# Designing a minibinder against a Rhizobium DUF6894 protein

The target is a DUF6894 domain-containing protein from Rhizobium.

Target sequence: MATYYFQLVDHDGVQPTEMSYEFDTTEAAIEEGRTALAEMAADGLPLGDYHMLSVEVFDHERKPVREIRLILEEIDKTVPTHPSPLSEG

Starting binder sequence: SEEIEYYVEQAKILLEKVRAFERKYPELDARRYRGLAKSLYRRAKNGELTERELKRKLDFLASRFKNSARNMKEELRRLGLINQ

This is the structural model for those sequences.
């Protein structure tokens, strides 16, 4: 059992969380971070010019051990980005 | 347990903070945070969350709201719609 911390990033910027968390392993803390990231995405996708959500996991010395990013890309298929004749259609 | 009851009360307080923000700044849109805070409090009251789940969801939502609220207020101040 060791202590971990989280930090969030969304369109409002970087948001350090206030609380510490105990997990048996670093991988368990990272899995909790993945779950939290999925919840943030369900609350609202990163739209507009900012297309990323992230959860960063820190160990008991407050050193980063993993950053988990979710990146939304929306590609407009009605405007060519390069000359490509390989559309399926 | 006494620990989960503490976090249930904190979820209620968070919902009240969002509602107070809406009353103080009616021109700002915090409907998303009110909905999320209300849902969290309801789930907590109904025993749908473990203590760890409730603690983490509460911590994350409170941090997101605090930062979002600060940014929304700064935009109003920049536009001259509220006092410095």
């Amino acid at each position: 059992m060791a202590t971990y911390y989280f930090q969030l990033v969304d369109h409002d910027g970087v948001q350090p969380t206030e609380m510490s968390y105990e997990f048996d392993t670093t991988e368990a803390a990272i899995e909790e971070g993945r779950t939290a990231l999925a919840e943030m995405a369900a609350d609202g996708l990163p739209l507009g010019d900012y297309h990323m959500l992230s959860v960063e996991v820190f160990d008991h010395e407050r050193k980063p051990v993993r950053e988990i990013r979710l990146i939304l890309e929306e590609i407009d298929k009605t405007v060519p980005t390069h000359p490509s004749p390989l559309s399926e259609g | 347990s006494e620990e989960i009851e503490y976090y249930v009360e904190q979820a209620k307080i968070l919902l009240e903070k969002v509602r107070a923000f809406e009353r103080k700044y009616p021109e700002l849109d915090a409907r998303r945070y009110r909905g999320l805070a209300k849902s969290l409090y309801r789930r907590a009251k109904n025993g749908e969350l473990t203590e760890r789940e409730l603690k983490r969801k509460l911590d994350f939502l409170a941090s997101r709201f605090k930062n979002s609220a600060r940014n929304m207020k700064e935009e109003l101040r920049r536009l001259g719609l509220i006092n410095q």

All structures and binding effects described here are predicted by computer, and none has been measured.

## Trial 1

Q: What does Phe60→Tyr, in the binder's third helix, do to the starting template?

A: Predicted affinity falls sharply. Phe60 nestles among the target's strand residues Phe6 and Leu8, loop residue Thr17 and helix residue Ala36. With tyrosine, the complex cannot be modelled reliably. This largely nonpolar pocket may have neither room nor a hydrogen-bond partner for the added hydroxyl.

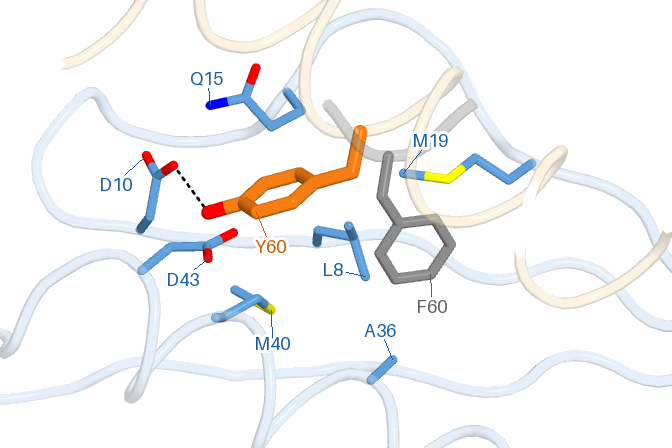
Phe60→Tyr, with the old side chain gray, the new one orange and target residues, including Leu8, Ala36 and Met40, blue. Dashes in these pictures mark polar contacts in a single prediction; some don't hold up in repeat predictions, and the text doesn't count them.

## Trial 2

Q: How does the binder fare with Phe60→Leu and Ser63→Asn together?

A: It scores far below the template. Leucine offers less surface than the ring it replaces, while asparagine enlarges a third-helix residue that only grazes the target from Gln15 to Glu18. No dependable structure emerges, and this pair cannot tell us how the blame divides.

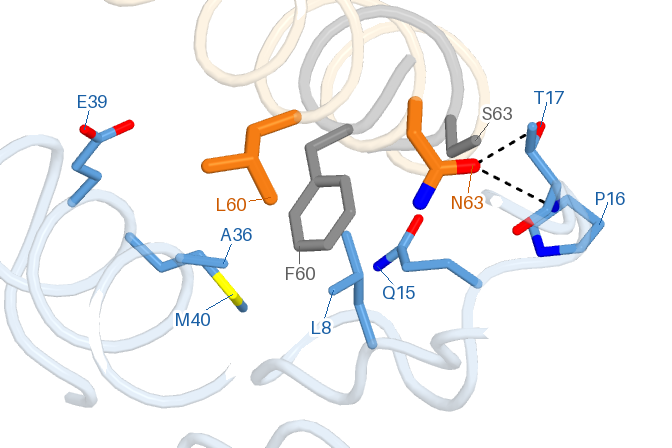
Phe60→Leu and Ser63→Asn, with target residues including Leu8, Gln15, Thr17 and Ala36.

## Trial 3

Q: What follows from Arg56→Leu, also in the third helix?

A: The change is predicted to destabilize the complex greatly. Arg56 lies against the target's Tyr21, Glu32 and Ala36 and forms salt bridges with Glu32 and Glu39. Leucine touches the target's Phe6, Tyr21 and Glu32, but has no charge to offer, which probably matters most.

Elsewhere, binder Asp59 loses its hydrogen bonds to the backbone of target Glu18 and Met19, and binder Tyr7 leaves Met19. A new bond from binder Arg52 to the backbone of target Glu22 does not compensate.

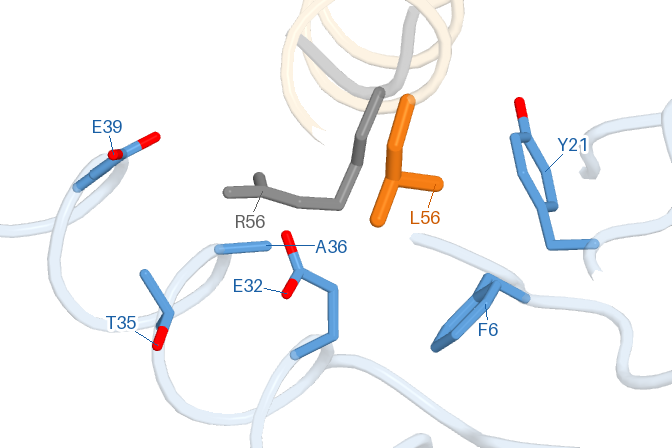
Arg56→Leu, with target Phe6, Tyr21, Glu32, Ala36 and Glu39.

## Trial 4

Q: Further along that helix, what is the effect of Arg64→Tyr?

A: Predicted affinity is much lower. Arg64 combines nonpolar contact with the target's Leu8 and a salt bridge to its Asp43. A rigid, neutral ring cannot do both jobs, which is a plausible cause, although the variant's placement is too uncertain to confirm it.

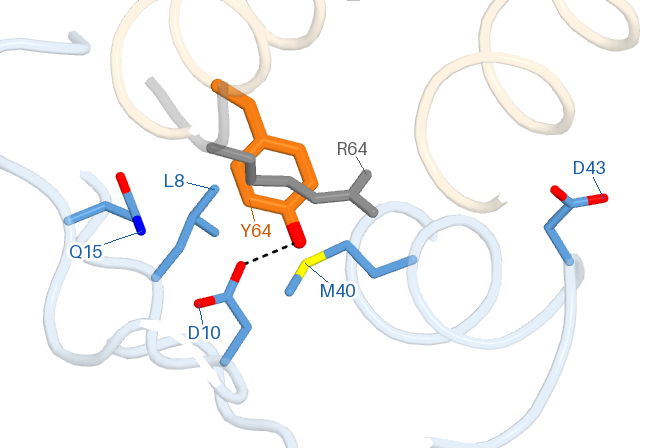
Arg64→Tyr, with target Leu8, Asp10, Met40 and Asp43.

## Trial 5

Q: Where does Arg56→Glu leave the design?

A: Far below the template in predicted affinity. The change puts a negative charge where arginine paired with the target's Glu32 and Glu39, so attraction presumably becomes repulsion. The prediction settles on no trustworthy binding arrangement.

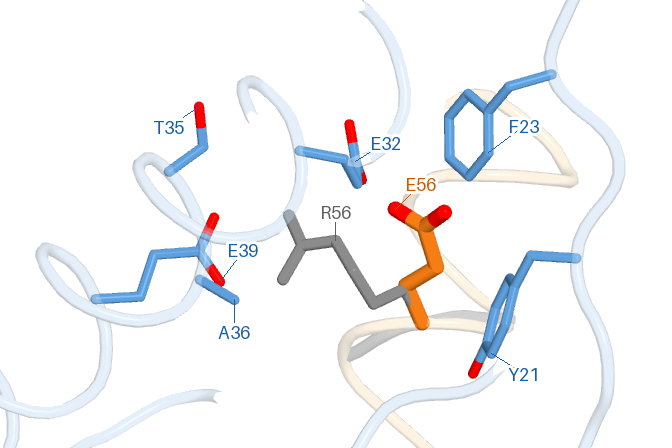
Arg56→Glu laid onto the template's pose, with target Tyr21, Glu32 and Glu39.

## Trial 6

Q: In the binder's second helix, what does Arg32→Asn do?

A: Predicted affinity is essentially unchanged. Arg32 only brushes the target's Asp43 and Gly44. Asparagine makes a hydrogen bond to the backbone of Asp43, while binder Asp59 loses one to the backbone of target Met19. These may offset each other, and the template keeps arginine.

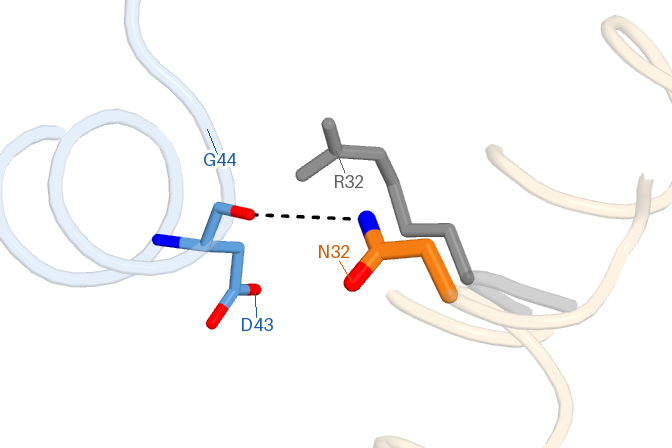
Arg32→Asn, with target Asp43 and Gly44.

## Trial 7

Q: How does Arg56→Val compare with the template?

A: Predicted affinity decreases steeply. Valine is short, uncharged and poorly suited to helices, and no reliable complex is obtained. Taken with leucine and glutamate, it suggests that position 56 needs a positive charge that reaches the target's Glu32 and Glu39.

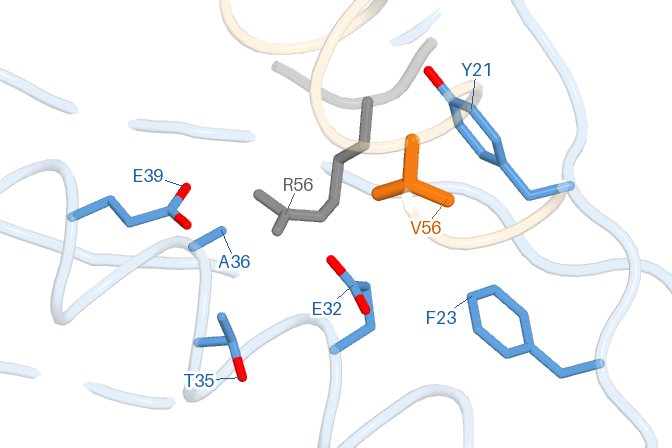
Arg56→Val, with target Tyr21, Glu32, Ala36 and Glu39.

## Trial 8

Q: What happens when Lys55→Glu is combined with Arg64→Met?

A: The pair is predicted to destabilize the complex severely. Lys55, in the third helix, rests against the target's Met19 and Tyr21 and donates a hydrogen bond to the backbone of Ser20, which a charged glutamate cannot do. Methionine might suit target Leu8, but cannot form a salt bridge with Asp43. Either loss could matter, and there is no credible model to separate them.

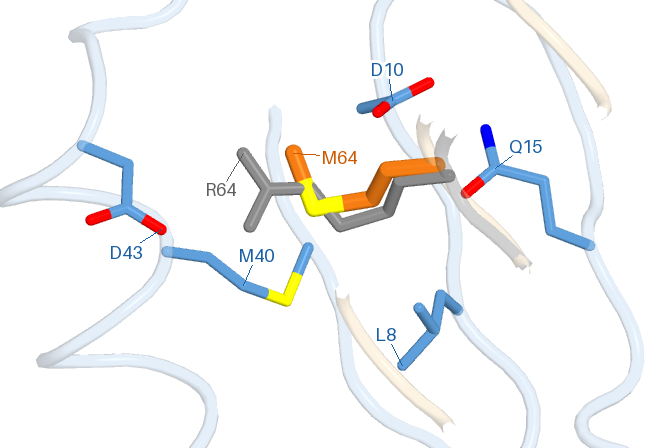
Arg64→Met laid onto the template's pose, with target Leu8, Met40 and Asp43.

## Trial 9

Q: What is the result of Arg52→Ala, early in the third helix?

A: The variant scores level with the template. Arg52 leans on the target's strand residue Phe23, whereas alanine makes no lasting contact. That interaction appears to contribute little in this template, which stays as it is.

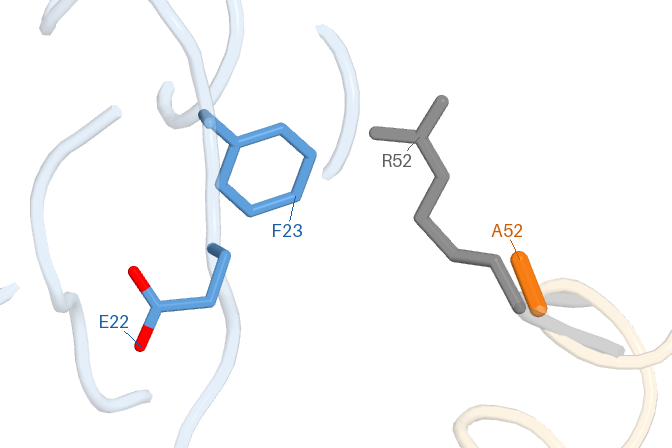
Arg52→Ala, with target Glu22 and Phe23.

## Trial 10

Q: What comes of Asn67→Gly, later in the same helix?

A: Predicted affinity rises, and this variant becomes the template. Asn67 touches the target's Asp12 and Gln15 and hydrogen-bonds to the backbone of Asp12. Glycine hardly reaches either residue, but binder Phe60 gains contact with target Val55.

Glycine usually weakens a helix, and a hydrogen bond is lost, so the gain is surprising. One possibility is that removing the side chain lets the helix settle more comfortably against the Asp12 loop.

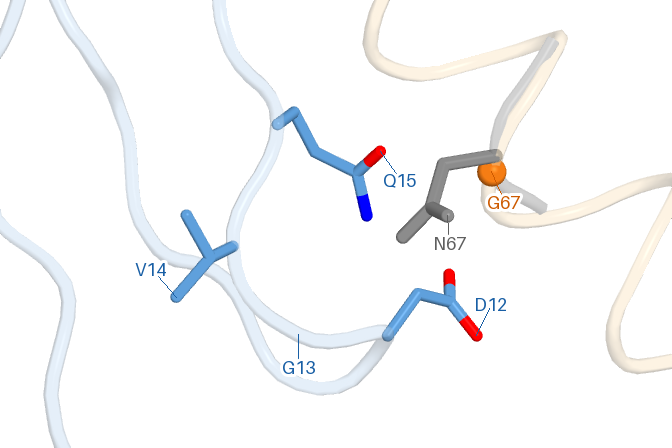
Asn67→Gly, with target Asp12, Gly13, Val14 and Gln15.

## Trial 11

Q: How does Gly80→Asn, in a loop near the binder's end, affect the design?

A: Predicted affinity holds steady. Neither residue makes a persistent contact with the target, so there is little at the interface to gain or lose. The change is not carried forward.

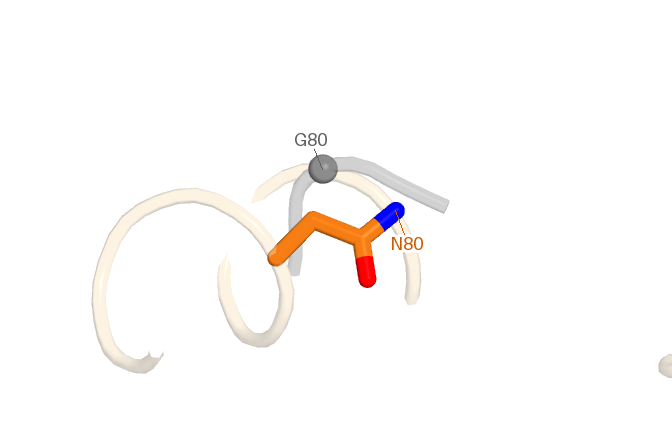
Gly80→Asn, with no target residue near enough to be drawn.

## Trial 12

Q: In the binder's first helix, what does Tyr7→Gln do?

A: Predicted affinity decreases. Tyr7 lies against the target's loop residue Met19, and glutamine does not keep that contact. Binder Phe60 also loses touch with target Met40 and Val55. An aromatic ring may cover methionine, or support the binder's own helices, better than a flexible polar chain. Tyrosine stays.

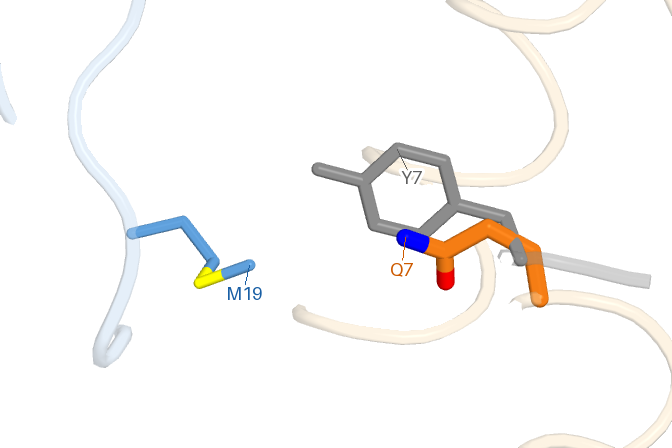
Tyr7→Gln, with target Met19.

## Trial 13

Q: What do Ile4→Arg and Lys55→Arg do together?

A: They are predicted to stabilize the complex, and both enter the template. Position 4, in the first helix, has no stable target contact before or after. Arg55 keeps lysine's contact with target Met19 and its hydrogen bond to the Ser20 backbone, but gives up Tyr21.

Binder Arg52 now bonds to the backbone of target Glu22. Binder Phe60 picks up Tyr21 in place of Met40 and Val55, and binder Tyr7 loosens from Met19. The added positive charge may suit this acidic target, but neither change can be credited alone.

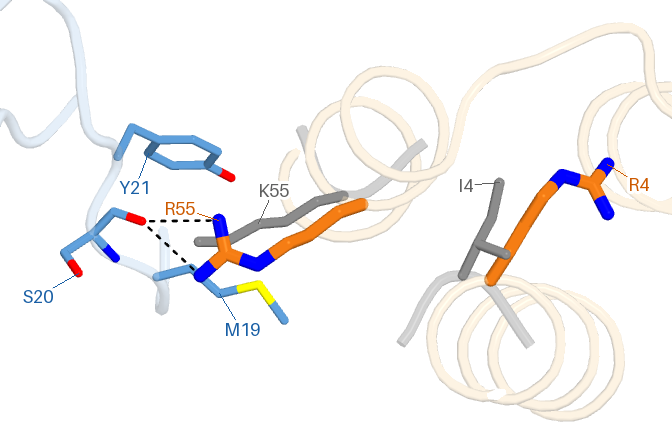
Lys55→Arg and Ile4→Arg, with target Met19, Ser20 and Tyr21.

## Trial 14

Q: How does the pairing of Tyr7→His and Arg52→Asp turn out?

A: It scores well below the template, a large loss. Tyr7's faint contact with target Met19 disappears, as does Arg52's hydrogen bond to the backbone of target Glu22. Binder Arg64 also lies less closely against target Asp43. Aspartate may be repelled near Glu22, but histidine could share the responsibility.

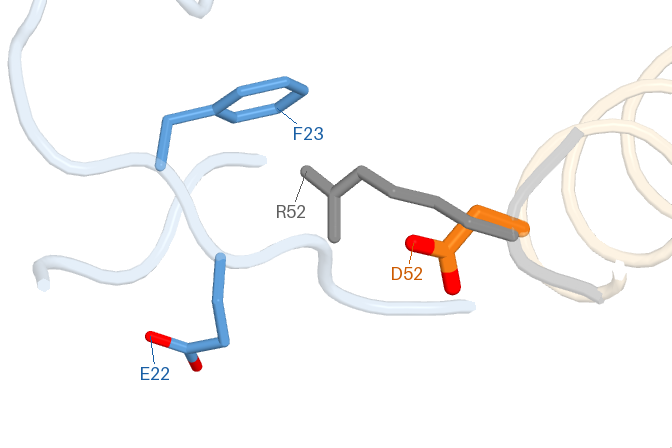
Arg52→Asp, with target Glu22 and Phe23.

## Trial 15

Q: And what about Tyr7→Phe?

A: Predicted affinity is about the same. Phenylalanine sits against target Met19, which tyrosine only skims in this template, yet the closer contact brings no benefit. Compared with glutamine, it suggests that the ring matters more than the hydroxyl. The template retains tyrosine.

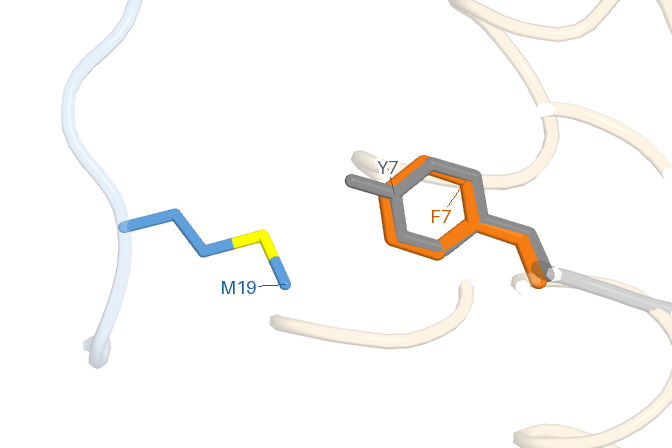
Tyr7→Phe, with target Met19.

## Trial 16

Q: What does Arg52→Leu do to the current template?

A: Predicted affinity is lower. Leucine cannot make arginine's hydrogen bond to the backbone of target Glu22 and finds no other lasting contact. Binder Phe60 also loses target Tyr21.

Alanine was tolerated here, but in an earlier template that lacked this bond. Arg52 may have become more useful since then, or leucine's bulk may simply fit less well.

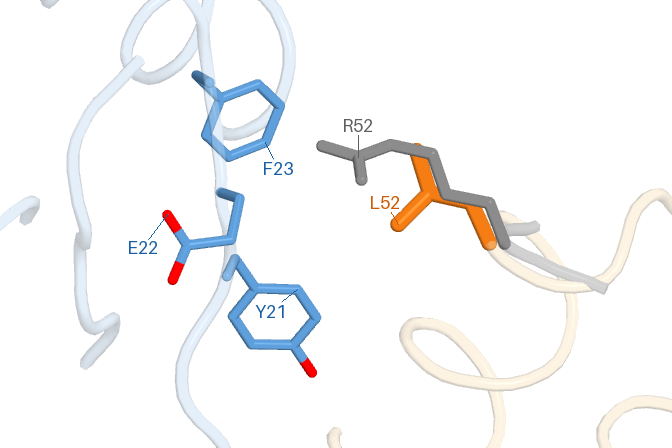
Arg52→Leu, with target Tyr21, Glu22 and Phe23.

## Trial 17

Q: On its own, what is the effect of Phe60→Leu?

A: Predicted affinity falls a long way. Leucine keeps the target's Leu8 and Ala36 and adds Met19, but loses Phe6, Thr17 and Tyr21. Binder Arg55 shifts from target Met19 to Tyr21, and binder Asp59 loses its bonds to the Glu18 and Met19 backbone.

Hydrophobicity alone seems insufficient. With leucine and tyrosine both faring badly, the pocket appears to favor a flat, full-sized ring without a polar tip.

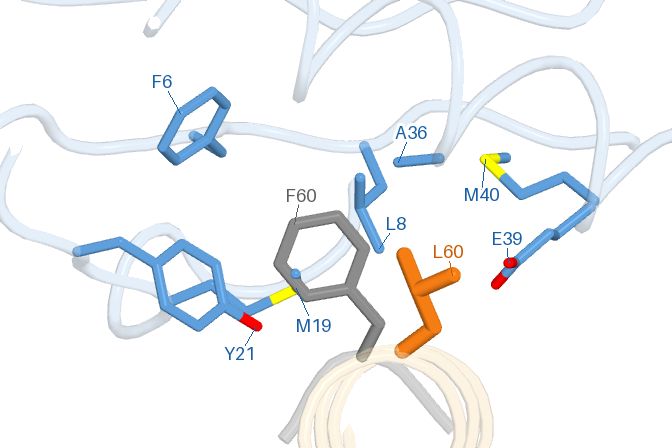
Phe60→Leu, with target Phe6, Leu8, Met19, Tyr21 and Ala36.

## Trial 18

Q: How do Arg56→Lys and Asp59→Asn fare as a pair?

A: Predicted affinity is far lower. Lysine keeps the charge but lacks the broad guanidinium group with which Arg56 bridges target Glu32 and Glu39. Asp59, in the third helix, hydrogen-bonds to target Tyr21 and the backbone of Glu18 and Met19, and asparagine replaces one of its acceptor oxygens with a donor group. Either could upset the interface, but the complex is too poorly defined to say which does.

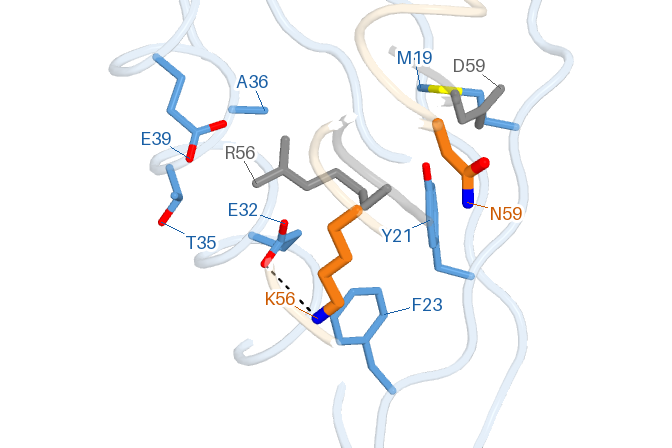
Arg56→Lys and Asp59→Asn, with target Met19, Tyr21, Glu32 and Glu39.

## Trial 19

Q: What is the outcome of Arg32→Ile?

A: The variant scores far below the template and yields no convincing placement on the target. Arg32's slight contact with target Asp43 and Gly44 does not explain so large an effect. Since asparagine was tolerated in an earlier template, this position may prefer a polar side chain to a branched, nonpolar one.

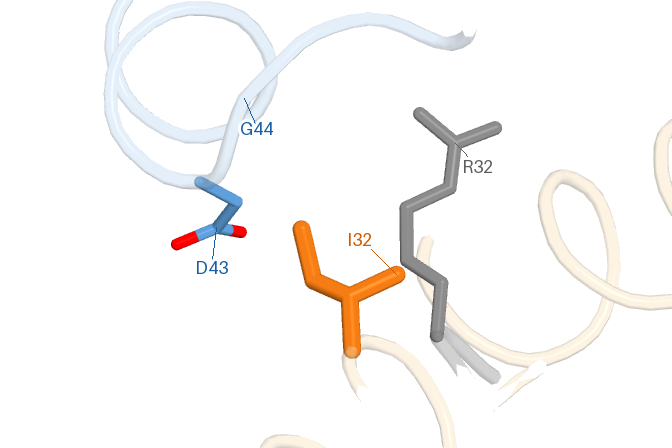
Arg32→Ile, with target Asp43 and Gly44.

## The best design

The best design is the template from trial 13, carrying Ile4→Arg, Lys55→Arg and Asn67→Gly. Its predicted affinity is far higher than the starting binder's, and its interface is modelled with confidence.

Final binder sequence: SEEREYYVEQAKILLEKVRAFERKYPELDARRYRGLAKSLYRRAKNGELTERELRRKLDFLASRFKGSARNMKEELRRLGLINQ

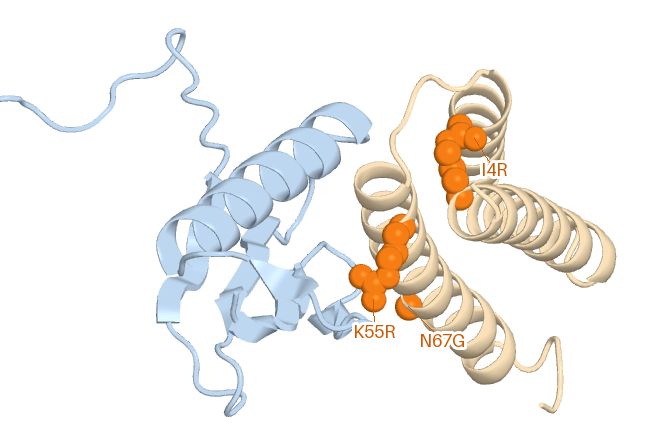
The whole final complex, with the target pale blue, the binder pale orange and the side chains that differ from the start as orange spheres.

## What this target wants from a binder

The predictions favor an interface carried by the binder's third helix, with a nonpolar center and charged flanks. Position 60 wants phenylalanine among the target's Phe6, Leu8, Thr17, Tyr21 and Ala36. Arginine is favored at 56, bridging target Glu32 and Glu39, and at 64, lying along target Leu8 and Met40 and pairing with Asp43.

Along the target's edge, the best model uses binder Asp59 to bond with Tyr21 and the backbone of Glu18 and Met19, and binder Arg55 and Arg52 to reach the backbone of Ser20 and Glu22. Changes at 55 and 59 were only tried in pairs, so their needs are less certain. Binder Lys57 pairs with target Glu39, and binder Ser68 and Asn71 hold target Asp12, though none of these was varied.

The predictions also favor glycine over asparagine at binder position 67, an aromatic ring at 7 and a polar residue at 32. They argue against tyrosine or leucine at 60, against giving up the positive charge at 56 or 64, and against placing acidic side chains opposite the target's glutamates.